Interviewer: The target is a nucleotidyltransferase-like protein from Marinimicrobium.

Target sequence: MTNNDLDRLSAHLANRFPELEICALIGSRARGDAHPDSDWDFAIQWVKAPNDTWSTLTQTETLRLDLANWLSVPAEAIDLVELPTAGLAMRAAVAEEGLPLITRLPWFHFLSRTWRDLEEHYWNDVYAA

Starting minibinder: MEELRKEYQEAAKLFRRALQLAKEVPPKNSPETKRLHRRLVEDAREYLDAIIERMLEELRREQ

The two are predicted to dock like this:
Amino acid sequence: MTNNDLDRLSAHLANRFPELEICALIGSRARGDAHPDSDWDFAIQWVKAPNDTWSTLTQTETLRLDLANWLSVPAEAIDLVELPTAGLAMRAAVAEEGLPLITRLPWFHFLSRTWRDLEEHYWNDVYAA
Amino acid sequence: MEELRKEYQEAAKLFRRALQLAKEVPPKNSPETKRLHRRLVEDAREYLDAIIERMLEELRREQ
Repeated sequence: MTNNDLDRLSAHLANRFPELEICALIGSRARGDAHPDSDWDFAIQWVKAPNDTWSTLTQTETLRLDLANWLSVPAEAIDLVELPTAGLAMRAAVAEEGLPLITRLPWFHFLSRTWRDLEEHYWNDVYAA
Repeated sequence: MEELRKEYQEAAKLFRRALQLAKEVPPKNSPETKRLHRRLVEDAREYLDAIIERMLEELRREQ
């Protein structure tokens, strides 16, 4: 995928999903070592939704189908990682390797918090008993 | 933004390497060695944070 293609996808997502506050390409396609048959991995975060888990599931499935259509791949080839529930190792990988498609303040808060948490984790491992 | 993003990625790698070096410090290392590793981590983190701030500034100018 070219930088021009990424810009077009970014504009598409911003228009179709105004509640999507983070979306970053991750995995082999972000690293540049993907095969043609590799999955498409994205890290996502929705604007803090109402207390309805069902609405969140619907938003994520709608996004999966939209991405599959835009990329002309089966829906099963789209893997979505929801950052609010991701573990620290996944967050660190996203923060280091992720290519943001939606670049707003929440993305930079995610970066800063992830690096803070990663540093705290390592200091706790090294110096705590 | 592309050049700044590349600089960010290198800073992130540097920071993670600094954390790895600190983890490899044996428990019996001298107090001075521990202080140097702590400073390395702190300096790498400060650099990474500064680049994040520069990316935020660039974002605001593009809007």

All structures and changes in binding here are predictions, not measurements.

The first step is L to V at position 48, where the binder's second helix rests against the target's W115. What happens?

Designer: The edit is predicted to boost binding, and this design becomes the template. V48 still meets W115, so the contacts don't explain the gain, though a smaller side chain may fit more easily beside the bulky ring.

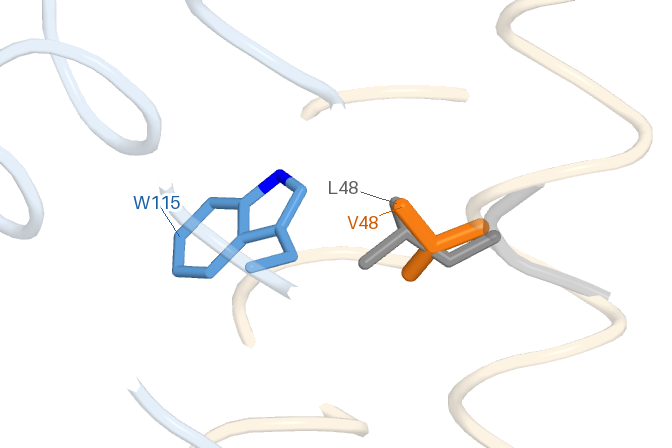
L to V at position 48 beside target W115, with the old side chain gray, the new one orange and target residues blue. These views use one predicted model apiece and draw its polar contacts as dashes; the discussion ignores those that don't recur across predictions.

Interviewer: Next come E to I at position 42, E to R at 46, L to V at 56 and L to Y at 59. E42 grazes target E119, E46 has no lasting partner, L56 touches target F108, and L59 touches target T103, R104 and F108.

Designer: The predicted effect is positive, and all four join the template. I42 reaches target W123, R46 stays free, V56 keeps F108, and Y59 lies against target R104, L105 and F108. Better cover for the target's nonpolar side chains may help, but no single edit can be credited.

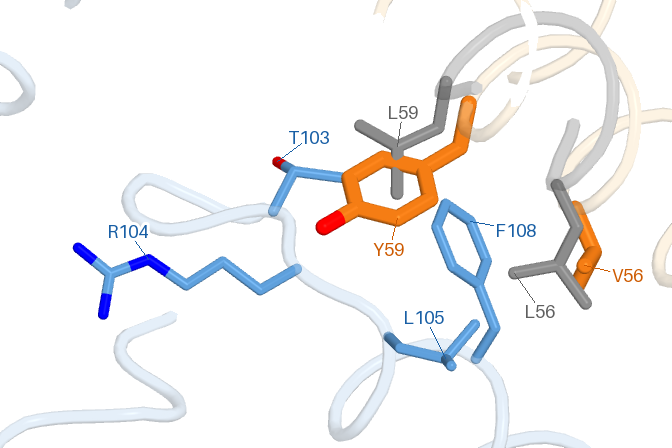
L to Y at position 59 and L to V at 56, with target T103, R104, L105 and F108.

Interviewer: What about R to I at position 16, R to M at 38 and R to K at 60? R16 touches target A92 and W115 and forms a salt bridge with E96, R38 rests on target W123, and R60 brushes target L105.

Designer: Predicted binding is about the same, so the template stays. I16 touches E96 and W115 without the salt bridge, while M38 and K60 keep the old partners. The bridge may be dispensable, unless the other edits offset its loss.

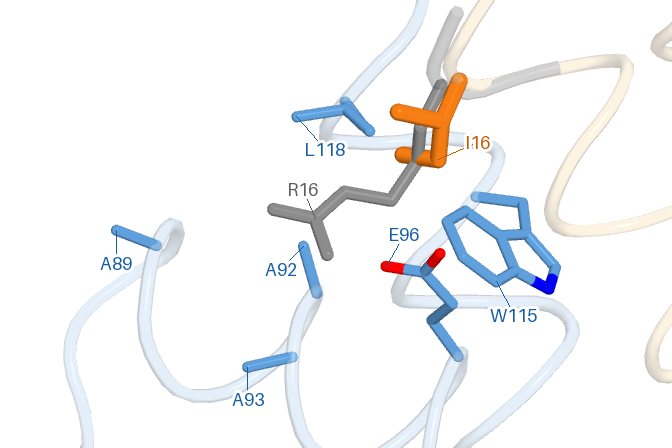
R to I at position 16, with target A92, E96 and W115.

Interviewer: And R to Q at position 38 alone, where the arginine leans on target W123?

Designer: The predicted effect is neutral, and the edit is not adopted. Q38 also meets W123, which suggests that this contact needs no positive charge.

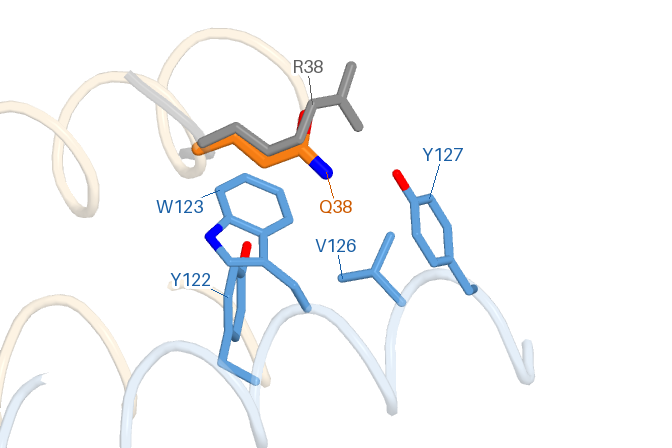
R to Q at position 38, with target Y122, W123, V126 and Y127.

Interviewer: This step has Y to W at position 8, R to M at 38, M to A at 55 and V to Y at 56. Y8 nestles among target A95, L111 and W115, hydrogen bonding to W115 and the A95 backbone. R38 touches target W123, and M55 and V56 touch target F108.

Designer: Together they are predicted to diminish binding greatly, and are dropped. The binder cannot be placed reliably, so its new contacts are unknown. Larger rings at 8 and 56 might crowd the interface, and alanine might leave F108 less covered.

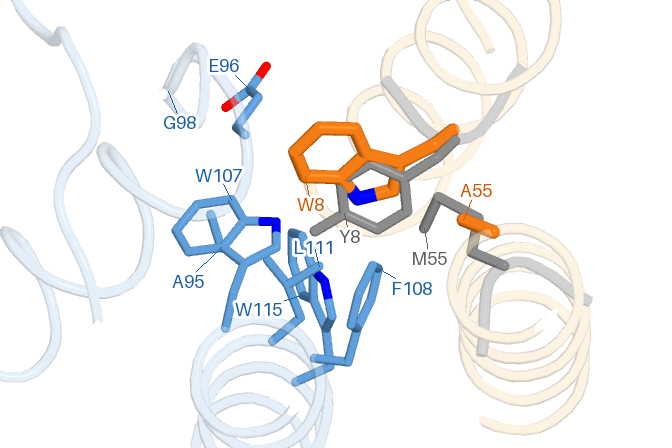
Y to W at position 8 and M to A at 55, with target A95, F108, L111 and W115.

Interviewer: Now take R to H at position 5, L to I at 19 and R to K at 38. On the target, R5 touches P100, L19 touches L118 and Y122, and R38 touches W123.

Designer: Predicted binding hardly moves, and the template stands. All three replacements keep those partners, which may explain the tolerance. The binder's Q9 adds a hydrogen bond to the target's E96 backbone and its F15 reaches L118, with no evident net benefit.

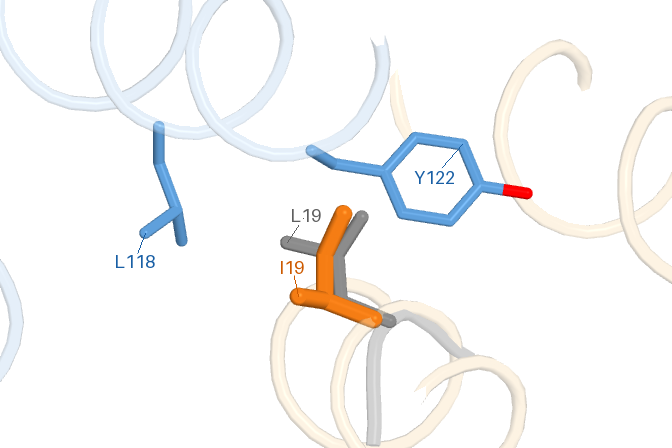
L to I at position 19, with target L118 and Y122.

Interviewer: How about Y to L at position 8, V to E at 41 and Y to F at 59? Y8 hydrogen bonds to target A95 and W115, V41 touches target Y122, and Y59 covers target R104, L105 and F108.

Designer: The predicted effect is strongly negative, so none is kept. There is no trustworthy arrangement to inspect. Leucine cannot make the tyrosine's hydrogen bonds, and glutamate brings charge to a nonpolar contact, so either could contribute.

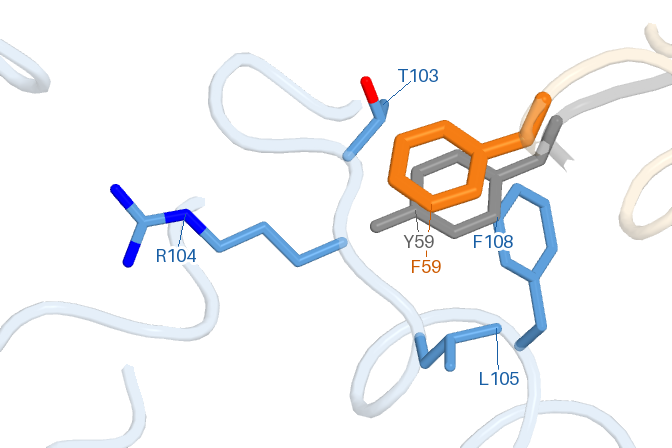
Y to F at position 59, with target R104, L105 and F108.

Interviewer: Then there is R to K at position 54, a second-helix residue with no stable target contact.

Designer: Binding is predicted to be essentially unchanged, and the template keeps its arginine. K54 finds no partner either, and preserving the charge outside the interface probably alters little.

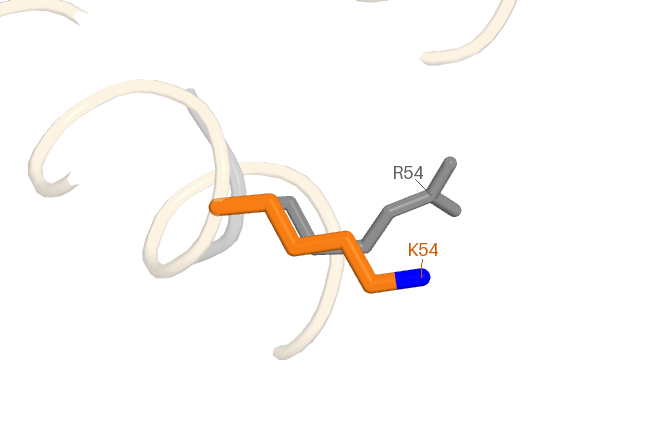
R to K at position 54, with no target residue near enough to draw.

Interviewer: Consider Q to Y at position 9, L to F at 19, V to A at 41 and V to I at 48. Q9 skims target E96 through L99, L19 touches target L118 and Y122, V41 also touches Y122, and V48 meets target W115.

Designer: This set is predicted to diminish binding and is discarded. Y9 touches E96 and hydrogen bonds to the target's G98 backbone, and I48 keeps W115. However, F19 misses L118, A41 loses its hold, and binder R16 loses packing against target A92 and E96. Those losses may outweigh the new bond.

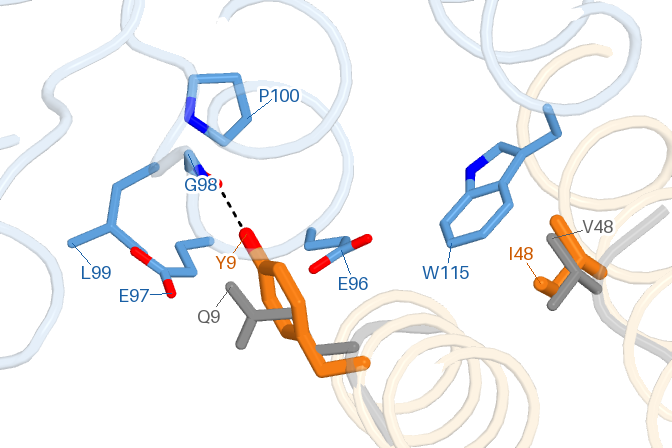
Q to Y at position 9 and V to I at 48, with target E96, G98 and W115.

Interviewer: What follows from F to Y at position 15, L to P at 19, R to Q at 45 and Y to Q at 59? On the target, F15 touches W115 and E119, L19 touches L118 and Y122, and Y59 touches R104, L105 and F108. R45 lies along target W115 and R116 and forms a salt bridge with E119.

Designer: The predicted effect is negative and large, leaving the template as it is. No dependable placement emerges. Proline could disrupt the first helix, and glutamine cannot form the salt bridge, but the causes cannot be separated.

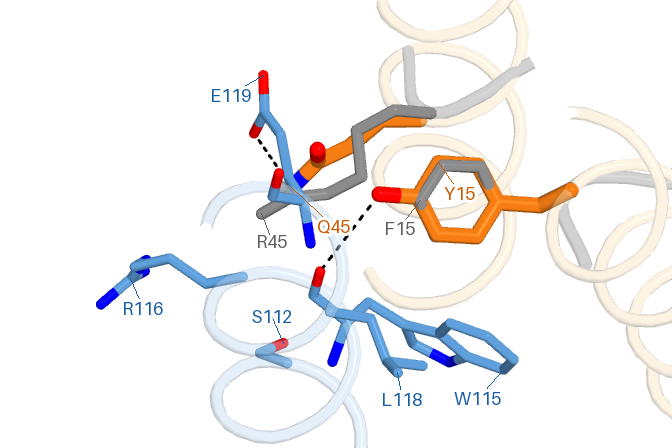
R to Q at position 45 and F to Y at 15, with target W115, R116 and E119.

Interviewer: Next are R to K at position 16, V to I at 41, I to V at 42 and V to F at 48. R16 pairs with target E96, while V41, I42 and V48 touch target Y122, W123 and W115, respectively.

Designer: They are predicted to diminish binding sharply and are left out. K16 keeps the salt bridge, I41 moves to target E119 and W123, and V42 loses contact. F48 meets W115, but binder Y8 no longer packs against that ring or target A95. The phenylalanine may crowd Y8, although this step doesn't isolate it.

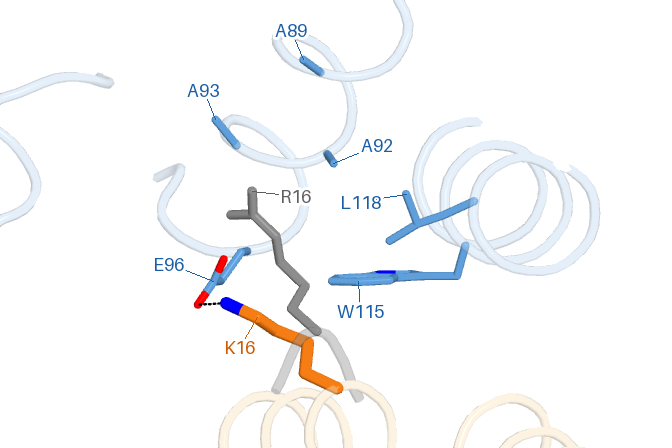
R to K at position 16, with target A92, E96 and W115.

Interviewer: And Y to F at position 8, R to K at 45 and Y to E at 59? Y8 bonds to target A95 and W115, R45 pairs with target E119, and Y59 rests on target R104, L105 and F108.

Designer: A strongly negative predicted effect rules these out. The binder shifts, and F8 touches target F108, L111 and W115 without hydrogen bonds. K45 trades the salt bridge for a hydrogen bond to target S112, and E59 retains only L105. Any of these losses could matter.

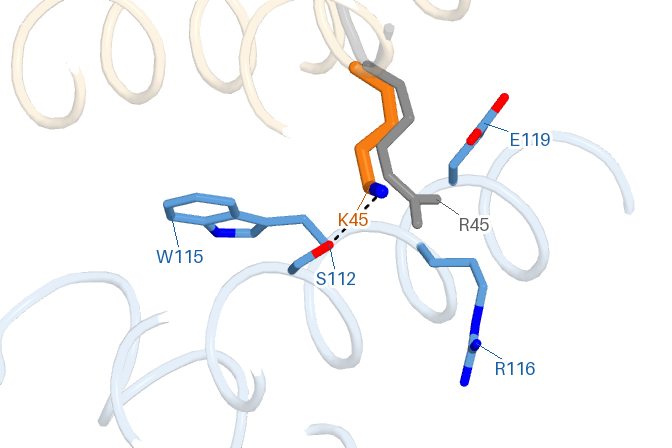
R to K at position 45, with the old binder laid onto the new pose beside target S112, W115, R116 and E119.

Interviewer: What does A to Y at position 12 do? This first-helix alanine sits against target E96 and W115.

Designer: It is predicted to diminish binding, so alanine stays. Y12 keeps both partners and hydrogen bonds to the E96 backbone, but binder R16 loses target A92 and W115. The large ring probably displaces this neighbour, one helical turn away.

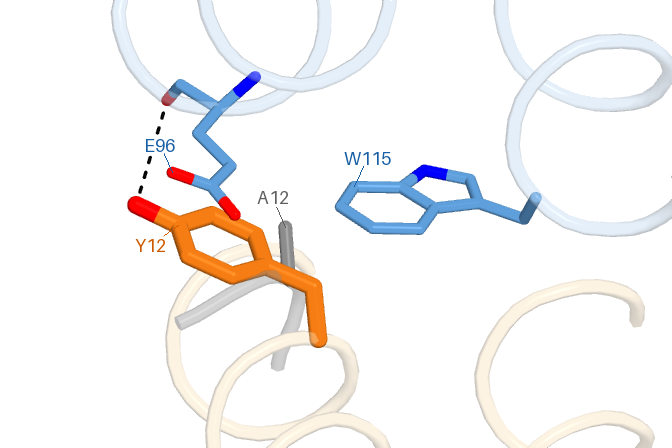
A to Y at position 12, with target E96 and W115.

Interviewer: Another step combines R to H at position 5, Y to H at 8, A to R at 12 and A to L at 22. On the target, R5 touches P100, Y8 bonds to A95 and W115, A12 meets E96 and W115, and A22 touches Y122.

Designer: The predicted effect is heavily negative, and nothing carries forward. R12 and L22 keep the old partners, while H5 loses contact. H8 bonds to W115 but not A95, and binder R16 again loses target A92 and W115. Both the missing bond and crowding at 12 are plausible causes.

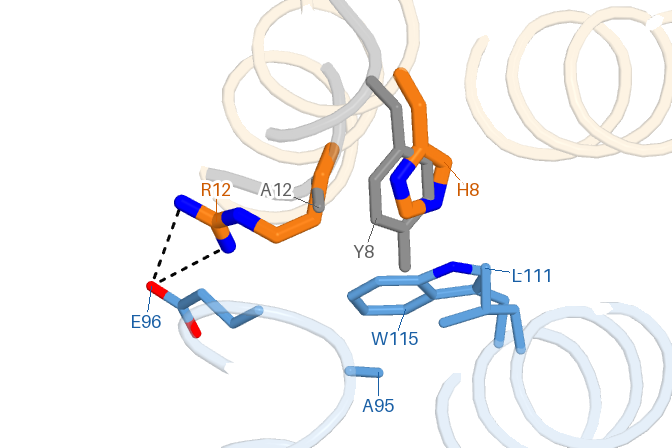
Y to H at position 8 and A to R at 12, with target A95, E96, L111 and W115.

Interviewer: What about Y to F at position 8 by itself? The tyrosine touches target A95, L111 and W115, with hydrogen bonds to W115 and the A95 backbone.

Designer: That alone is predicted to diminish binding greatly, so the template keeps Y8. F8 still touches L111 and W115, but loses A95 and the hydrogen bonds. Only the hydroxyl is removed, which suggests that it anchors this part of the binder.

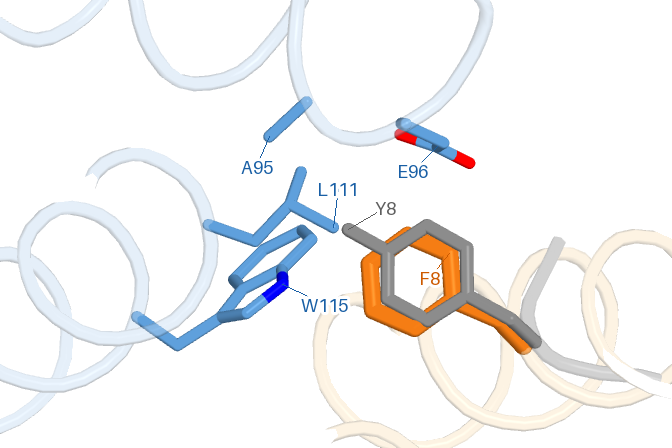
Y to F at position 8, with target A95, L111 and W115.

Interviewer: Now come A to K at position 12, R to W at 16 and A to R at 22. A12 and R16 both touch target E96 and W115, R16 with a salt bridge to E96, and A22 touches target Y122.

Designer: The predicted effect is severely negative, and the set is dropped. K12 bonds to the E96 backbone, W16 reaches target L118 but lacks the bridge, and R22 pairs with target D125. Meanwhile binder Y8 loses its bond to target A95, so the added bulk may pry that anchor loose.

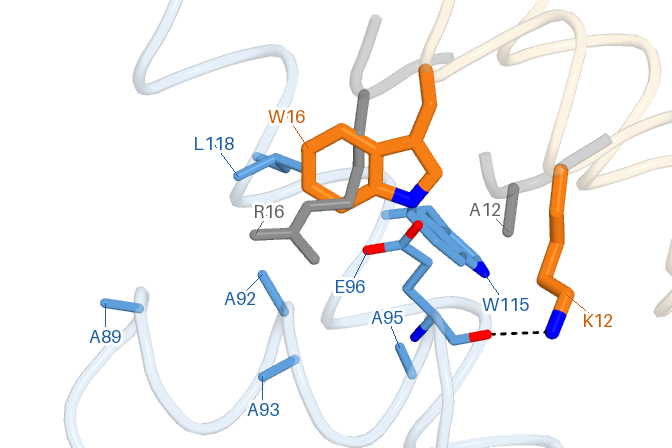
R to W at position 16 and A to K at 12, with target A95, E96, W115 and L118.

Interviewer: How about Q to K at position 9, N to S at 29 and R to Q at 38? Q9 only skims target E96 through L99, N29 sits in the binder's loop without a regular partner, and R38 touches target W123.

Designer: These are predicted to boost binding, and all enter the template. K9 hydrogen bonds to the backbone of target E96, E97 and G98, S29 stays free, and Q38 keeps W123. Lysine's positive charge plausibly suits the exposed carbonyls where a target helix ends. The edit at 38 is neutral alone, but those at 9 and 29 are never isolated, so the cause remains uncertain.

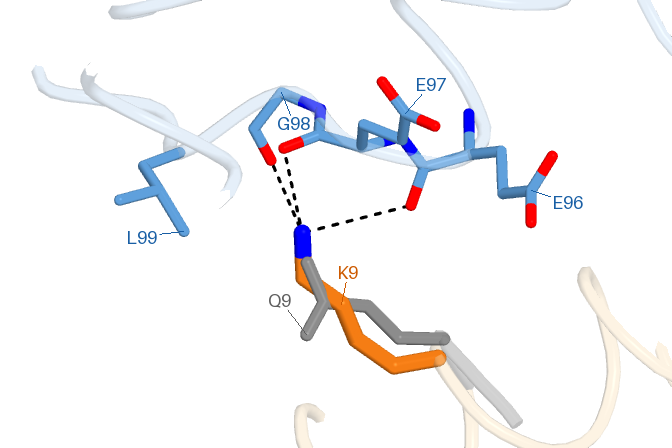
Q to K at position 9, with target E96, E97, G98 and L99.

Interviewer: Which design comes out best overall?

Designer: This template, whose edits together are predicted to boost binding greatly over the start, with a confidently modelled interface. It carries K9, S29, Q38, I42, R46, V48, V56 and Y59.

Final sequence: MEELRKEYKEAAKLFRRALQLAKEVPPKSSPETKRLHQRLVIDARRYVDAIIERMVEEYRREQ

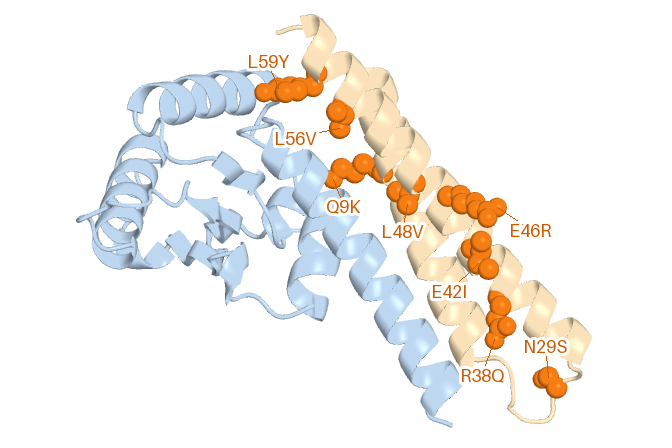
The whole final complex, with the target pale blue, the binder pale orange and side chains that differ from the start as orange spheres.

Interviewer: So what does this target want from a binder?

Designer: The predictions favor a close fit around target W115. The clearest requirement is tyrosine at binder position 8, bonding to W115 and the target's A95 backbone. Nearby, they favor small residues, with alanine over tyrosine at 12 and valine over leucine at 48. Binder F15, R16 and R45 complete this patch, the arginines pairing with target E96 and E119, though the bridge from 16 seems less essential.

On either side, the favored design covers target F108 with M55, V56 and Y59, and target Y122 and W123 with nonpolar residues at 19, 22, 41 and 42. It also offers K9 to the target's backbone at E96 through G98. Support for these choices comes from contacts and combined edits. Binder positions 38 and 54 appear tolerant.

The predictions argue against removing the Y8 hydroxyl or enlarging position 12 and, less directly, against bulk at 16 or 48, proline within a helix and charge at nonpolar contacts. They do not favor new hydrogen bonds that come at the expense of the fit around W115.